The starting design is a nanobody modelled against a collagen-like protein from Actinomycetes, with all three of its binding loops gathered around one strand of the target.

The target sequence, which may be one domain of the protein, is: MLVAAMLMGTVSTQATAGGGGGHEGDGNCSHTCPHGPQGPPGPPGPPGPPGPPGPPGPTLPTLIVQETYTLTSGLNTGIAVCPPGTVITGGGMKTPLGGNNLTVQVYESYPSADNTWTLSFNNSASTTGSYVVYAICLPVTPAS

The starting nanobody is: EVQLVESGGGLVQAGGSLRLSCVASGIDLALSTNAWYRQPPGNERDWVATINNENPTYADSVKGRFTVSRDNAKNTLYLQMNSLEPEDTATYYCWDSKAQIWGQGTLVTVSS

The two are predicted to dock like this:
Amino acid sequence: MLVAAMLMGTVSTQATAGGGGGHEGDGNCSHTCPHGPQGPPGPPGPPGPPGPPGPPGPTLPTLIVQETYTLTSGLNTGIAVCPPGTVITGGGMKTPLGGNNLTVQVYESYPSADNTWTLSFNNSASTTGSYVVYAICLPVTPAS
Amino acid sequence: EVQLVESGGGLVQAGGSLRLSCVASGIDLALSTNAWYRQPPGNERDWVATINNENPTYADSVKGRFTVSRDNAKNTLYLQMNSLEPEDTATYYCWDSKAQIWGQGTLVTVSS
Repeated sequence: MLVAAMLMGTVSTQATAGGGGGHEGDGNCSHTCPHGPQGPPGPPGPPGPPGPPGPPGPTLPTLIVQETYTLTSGLNTGIAVCPPGTVITGGGMKTPLGGNNLTVQVYESYPSADNTWTLSFNNSASTTGSYVVYAICLPVTPAS
Repeated sequence: EVQLVESGGGLVQAGGSLRLSCVASGIDLALSTNAWYRQPPGNERDWVATINNENPTYADSVKGRFTVSRDNAKNTLYLQMNSLEPEDTATYYCWDSKAQIWGQGTLVTVSS
């Protein structure tokens, strides 16, 4: 609308309309030099600082979940799921072959959901049995 | 079909005891982590206890009064509840981590 555009353009905040009369050409400044109109108020101060951090939440012990799976040759995929009311903070696995096992190659080890650890690995040996997937779970305080 | 069925709930006076059972079918509880939860009337489900590989953990509010255990031969999870208080009144649910399922619940009412 033409009226809205004109309103935006017509606000004038001039402290001195027309910049004073009189010509200031003589060598005497006593009349005009020291005391023009007071400048406008300074800008608003900056926003206040952020508030302080909230208090620490309650500390609860972590829960360790474990799920046992059949170990086969080739690709193995397993998950561990944290109980309701907790969130995943870590995970891992245990095989019967121990820590010097050169036949296990992990492809994936990651939190696949808020409560789930997924682990995929290759077993290049013919060794079978079971393996365990772990989830390390942190309790969360429910709303209200 | 995979199923968890709780039983053993009922009315008990404060200071009394109950043992809850949760029978599993279609899954092997020994291969997973199991938990008991409870839902007081008008509130959310709260964690009570967890057991994995025979290692139990407990919520602070029940520690020393409740014992979770598992009988793998019967494929059954138990909750022994002693020194019951009116605040323990709730529907109790069992949960299995591998199947990610709940039972139907069993009501426990503790009268003062």

Residues are numbered sequentially along each chain, not by an antibody scheme. Every structure and binding change here comes from computation, and none from experiment.

In CDR1, the binder's L31 pairs backbone to backbone with target T68, while T33 lies against target V65. In CDR2, N52 hydrogen-bonds to the backbone of target I64. In CDR3, S97 and K98 reach target E67 to Y69, and W95 and Q100 rest on target P83 and V81. Framework residues E44, W47 and W102 meet target P142, L63 and P84, respectively. Every swap is made in the binder.

What does N53I do in CDR2, where the asparagine only grazes target Q66? It is expected to help, and this becomes the best design so far. I53 lies against Q66 and hydrogen-bonds to it through its own backbone. The branched hydrocarbon probably covers the glutamine's carbon stem and settles the loop within bonding distance.

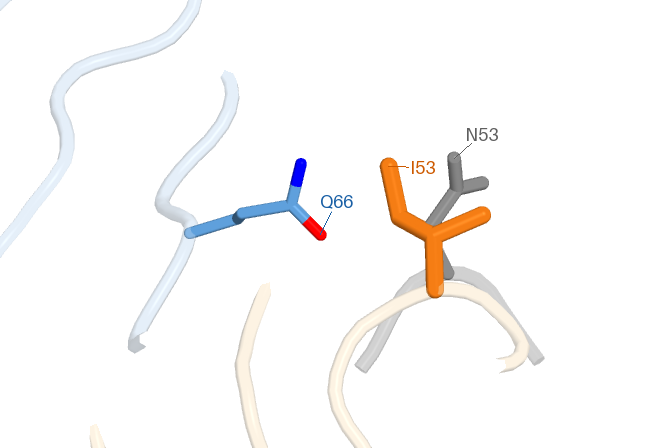
N53I is shown beside target Q66, with the old side chain in gray, the new one in orange and the target in blue. The close-ups each come from a single predicted structure, whose polar contacts are dashed; a bond that most other predictions lack is treated as absent in the text.

How does T33I fare, replacing a threonine that touches target V65 and hydrogen-bonds to the backbone of Q66? Predicted binding is greatly reduced, and T33 stays. The nanobody cannot be placed reliably, so there are no new contacts to read. Isoleucine is larger and has no hydroxyl, which likely leaves the target's backbone without a partner.

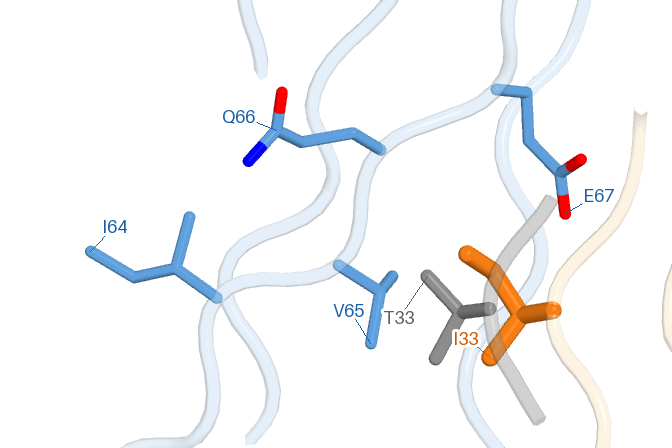
T33I is shown with target I64 through E67.

What if N52, which hydrogen-bonds to the backbone of target I64 and leans on Q66, is lengthened by N52Q? The calculation strongly disfavors this, and the swap is dropped. No trustworthy arrangement emerges. Glutamine keeps the amide, but its extra carbon may carry that group past its backbone partner.

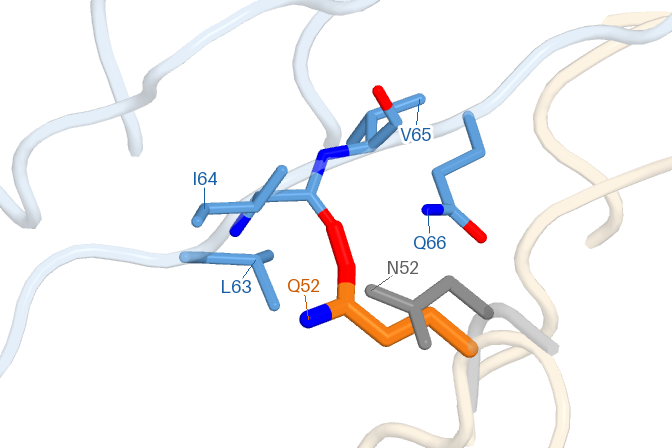
N52Q is shown with target L63 through Q66.

What comes of S32P, at a CDR1 serine that just brushes target Q66 and E67? The design is predicted to bind far worse and is set aside. Its placement is uncertain, but proline restricts the backbone and removes an amide hydrogen, so it could distort the loop between L31 and T33, which hold the target strand.

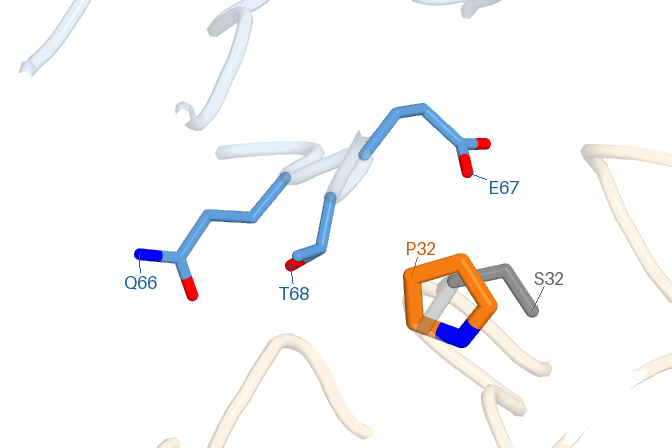
S32P is laid onto the earlier design's pose, near target Q66, E67 and T68.

How does a ring, through N52H, compare with the amide that bonds to the backbone of target I64? It is expected to hurt, so N52 remains. H52 hydrogen-bonds to target Q66 and T68 and touches Q66 and V132, and binder W95 gains contact with target V65. However, I53 loses its backbone bond to Q66, and the binder's Y37 loses its hold on target P84. The new contacts apparently do not repay those they displace.

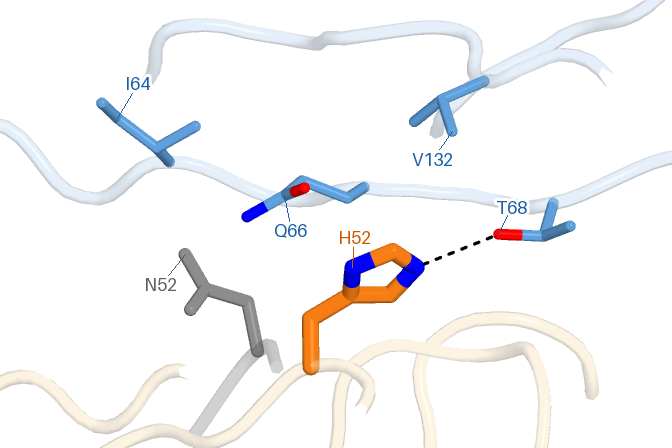
N52H is shown with target I64, Q66, T68 and V132.

What does S32H make of the serine's faint contact with target Q66 and E67? Predicted binding is reduced, and serine is retained. H32 hydrogen-bonds to E67, binder L31 adds a backbone bond to target T68, and binder E44 meets target P142. Yet N52 loses its bond to target I64, and Y37 no longer rests on target P84, suggesting that the larger ring shifts the binder's seating.

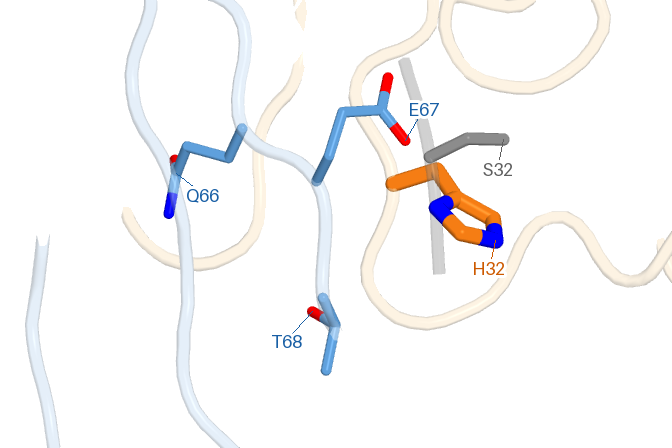
S32H is shown with target Q66, E67 and T68.

What follows from E54D and P56A together, at CDR2 positions with no lasting target contact? The pair is favored by the calculation and joins N53I in the best design so far. D54 hydrogen-bonds to target Q66 through backbone and side chain, while A56 stays out of contact. The shorter acid may fit Q66 better, and removing proline may relax the loop, but this design cannot separate those effects.

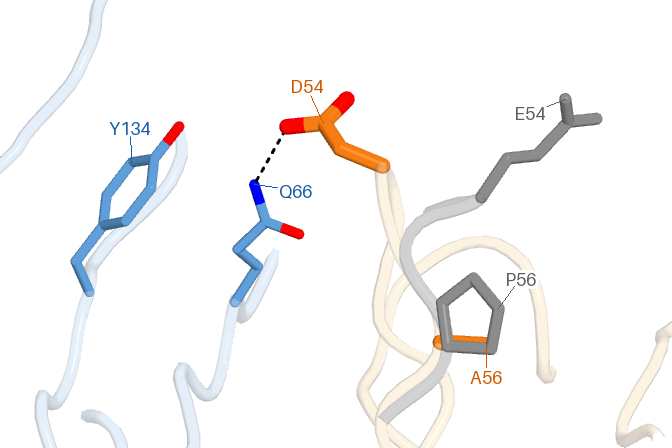
E54D and P56A are shown with target Q66 and Y134, the old binder laid onto the new pose.

In CDR3, what happens when S97N and K98N replace the residues bonded to target E67 and the backbone of T68? Predicted binding falls sharply, and neither swap is kept. The model finds no dependable placement. Crowding at position 97 or lost reach at position 98 could be responsible.

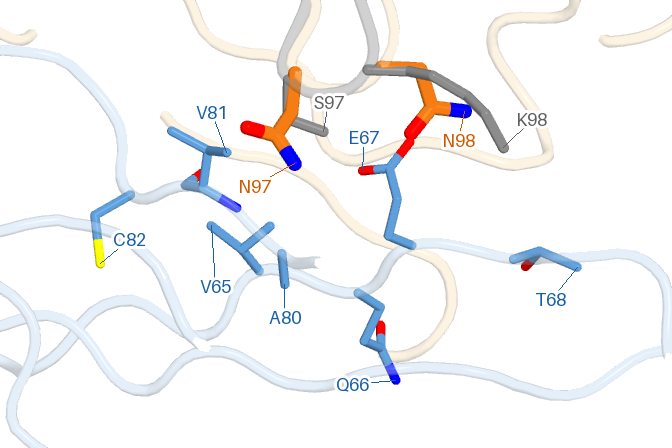
S97N and K98N are laid onto the earlier design's pose, with target V65 through T68 and A80 through C82.

How do T33S and D54E fare, when T33 holds target V65 and the Q66 backbone, and D54 also bonds to Q66? They are expected to hurt a great deal and are discarded. S33 keeps the threonine's contacts and adds backbone pairing with Q66. E54 leaves Q66 for a salt bridge with target K94, and binder T57 comes off target L63. The longer acid may draw CDR2 out of place, though T33S could share the cost.

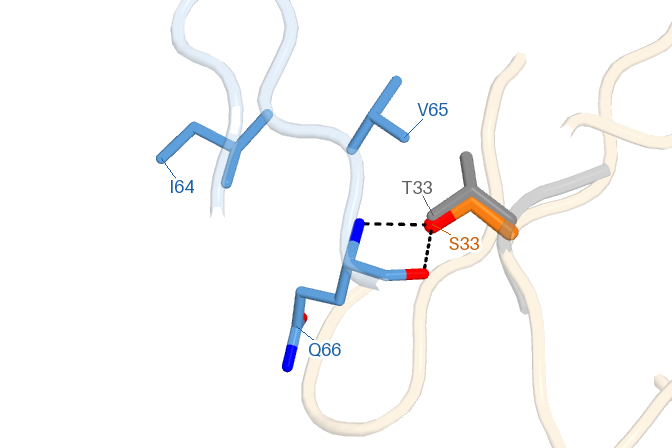
T33S is shown with target I64, V65 and Q66.

What about S32D with I53S, changing the serine near target E67 and the isoleucine that now covers target Q66 and V132? This design is predicted to bind much worse and goes no further. D32 puts a negative charge beside E67, and S53 scarcely reaches Q66. Although T33 gains backbone pairing with Q66, the N52 and D54 side chains lose their hydrogen bonds, and Y37 no longer lies against target P84. Repulsion and lost hydrophobic cover are both plausible causes.

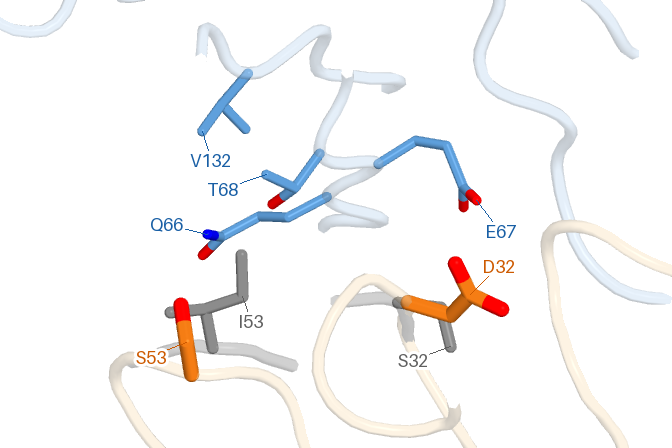
I53S and S32D are shown with target Q66, E67, T68 and V132.

What does D54S do alone, where aspartate bonds to target Q66 by backbone and side chain? The calculation disfavors it, so D54 stays. Serine makes the same kinds of bonds, leaving the result unexplained locally. Binder T57 does lose contact with target L63, which hints that aspartate helps shape the loop.

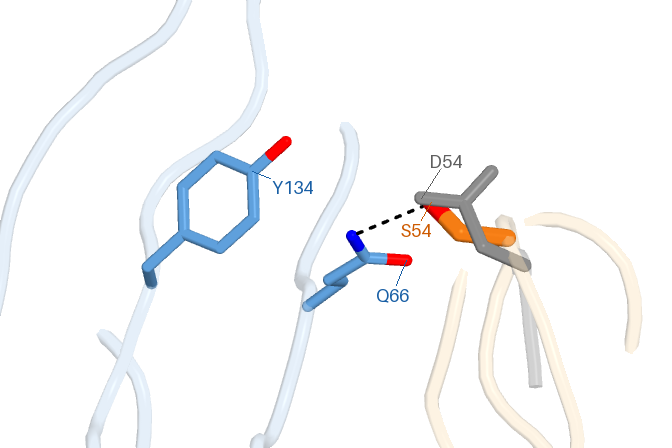
D54S is shown with target Q66 and Y134.

What results from N34Q, at a CDR1 position with no regular contact, plus K98H, where lysine bonds to the backbone of target T68? Predicted binding is improved, and both swaps enter the best design so far. H98 lies against target E67 and hydrogen-bonds to it, Q34 remains out of contact, and binder W47 gains target P61. The ring's fit against the glutamate is a likely contributor, but Q34 may act indirectly.

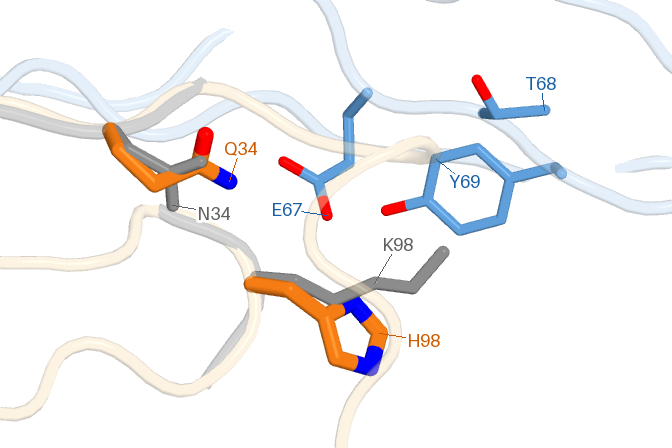
K98H and N34Q are shown with target E67, T68 and Y69.

How do N52D and S97T compare with the residues that bond to the target's I64 backbone and E67? The pair is strongly disfavored by the calculation and left behind. D52 only skims target I64 and Q66, and T97 trades the E67 bond for contact with target V65. Binder I53 and D54 lose their backbone bonds to Q66, and I53 leaves target V132. Aspartate lacks asparagine's hydrogen-bond donor, which may loosen CDR2, although neither swap is tested alone.

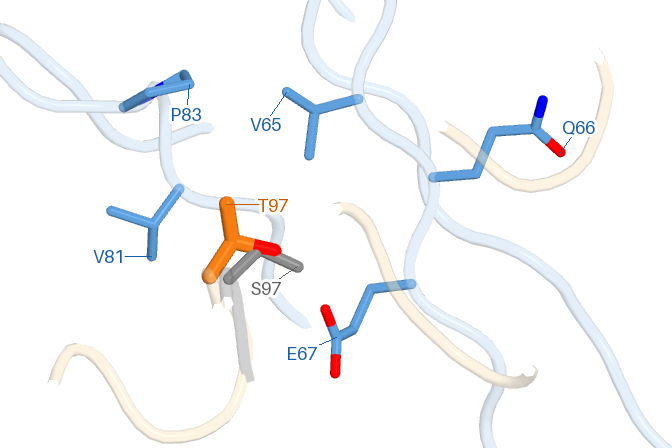
S97T is shown with target V65, Q66, E67, V81 and P83.

What happens with T50R and N52W, where T50 lightly touches target L63 and N52 holds target I64 and Q66? Predicted binding is much reduced, and both swaps are dropped. The nanobody sits differently, with R50 forming a salt bridge to target E67 and W52 against target Y69, T77, G78 and I79. These bulky side chains probably do not fit the earlier arrangement.

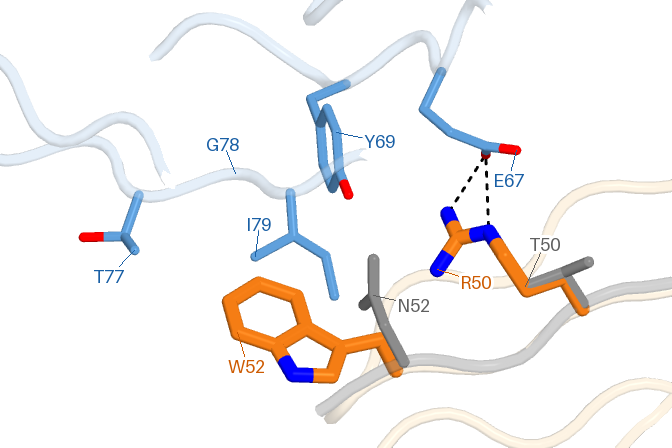
N52W and T50R are shown with target E67, Y69 and T77 through I79, the old binder laid onto the new pose.

What does T33S do alongside T57N, when T33 meets target V65 and Q66, and T57 in CDR2 rests on target P61 and L63? The design is predicted to bind worse, so both threonines stay. S33 again keeps its contacts and adds backbone pairing with Q66. N57 touches only L63, and binder W47 also loses P61. Thinner cover of that proline may explain the loss, though the missing methyl at position 33 could matter too.

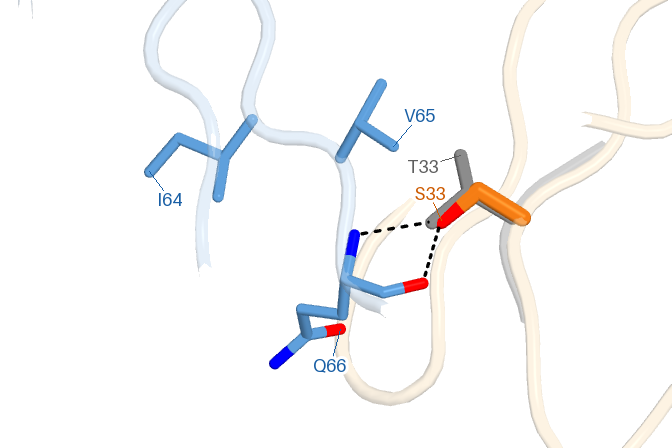
The T33S swap is shown beside target I64, V65 and Q66.

How does CDR1 take L31F with S32D, given that L31 pairs with and leans on target T68 while S32 brushes Q66 and E67? The pair is expected to hurt considerably and is not kept. F31 retains a backbone bond to T68 but loses the pairing and the side-chain contact. D32 bonds to the T68 backbone yet again sits near negative E67, and D54 loses its backbone bond to target Q66. Disturbed pairing and repulsion may both contribute.

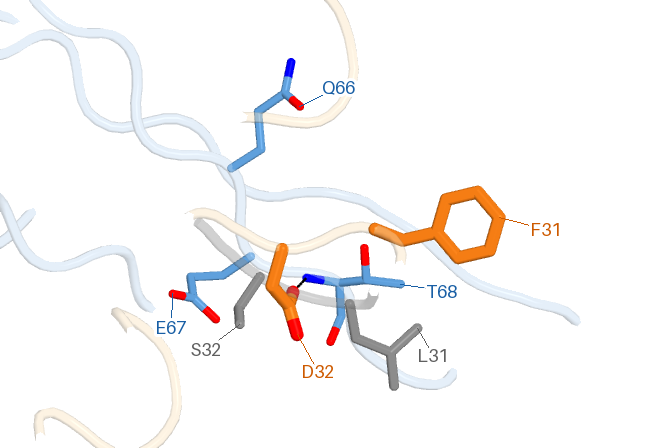
L31F and S32D are shown with target Q66, E67 and T68.

What does H98R change, where histidine touches and hydrogen-bonds to target E67? Predicted binding is about the same, and the best design so far keeps H98. R98 forms a salt bridge with E67, bonds to the backbone of target T68 and rests on target Y69. The cost of ordering and desolvating a long, charged side chain may offset those contacts.

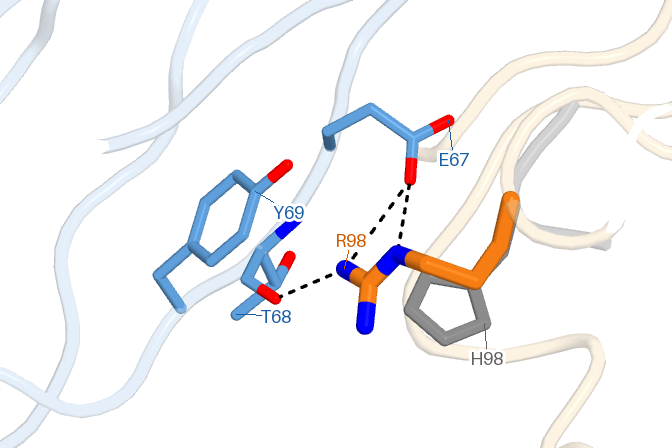
H98R is shown with target E67, T68 and Y69.

The best design overall carries N34Q, N53I, E54D, P56A and K98H. It is predicted to bind far better than the start, and its interface is modelled with confidence.

Its sequence is: EVQLVESGGGLVQAGGSLRLSCVASGIDLALSTQAWYRQPPGNERDWVATINIDNATYADSVKGRFTVSRDNAKNTLYLQMNSLEPEDTATYYCWDSHAQIWGQGTLVTVSS

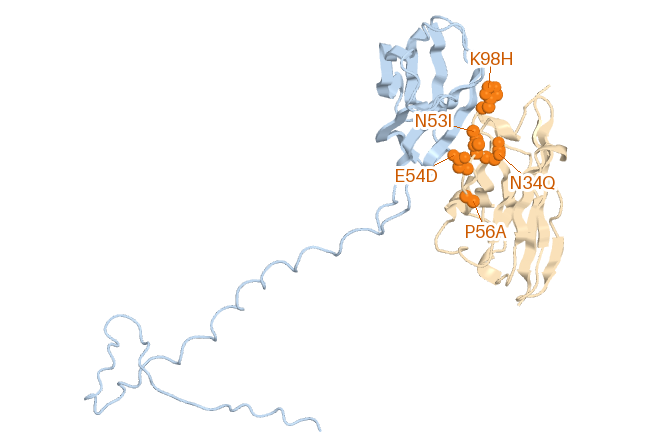
The final complex is shown with the target in pale blue, the binder in pale orange and the side chains that differ from the start as orange spheres.

Against this target, the predictions favor a binder that follows the strand from L63 to T68 with well-placed hydrogen bonds. In CDR1, that means L31 against target T68, a small neutral S32, and T33 with its hydroxyl at the Q66 backbone. In CDR2, they favor the short amide of N52 at the backbone of target I64, hydrophobic I53 over target Q66 and V132, and the short acid D54 bonded to Q66. In CDR3, target E67 is well served by S97 with either histidine or arginine at position 98.

Around this core, the favored design covers target P61 and L63 with W47 and T57, and target V81 to P84 with Y37, W95, Q100 and W102, though of these only T57 is ever varied. The predictions argue against replacing N52 or putting isoleucine at position 33, proline or histidine at 32, or serine at 54. Paired swaps also caution against an acid near target E67 and serine at binder position 33. New contacts, even salt bridges, tend to be disfavored when they cost the existing hydrogen bonds to target I64 and Q66.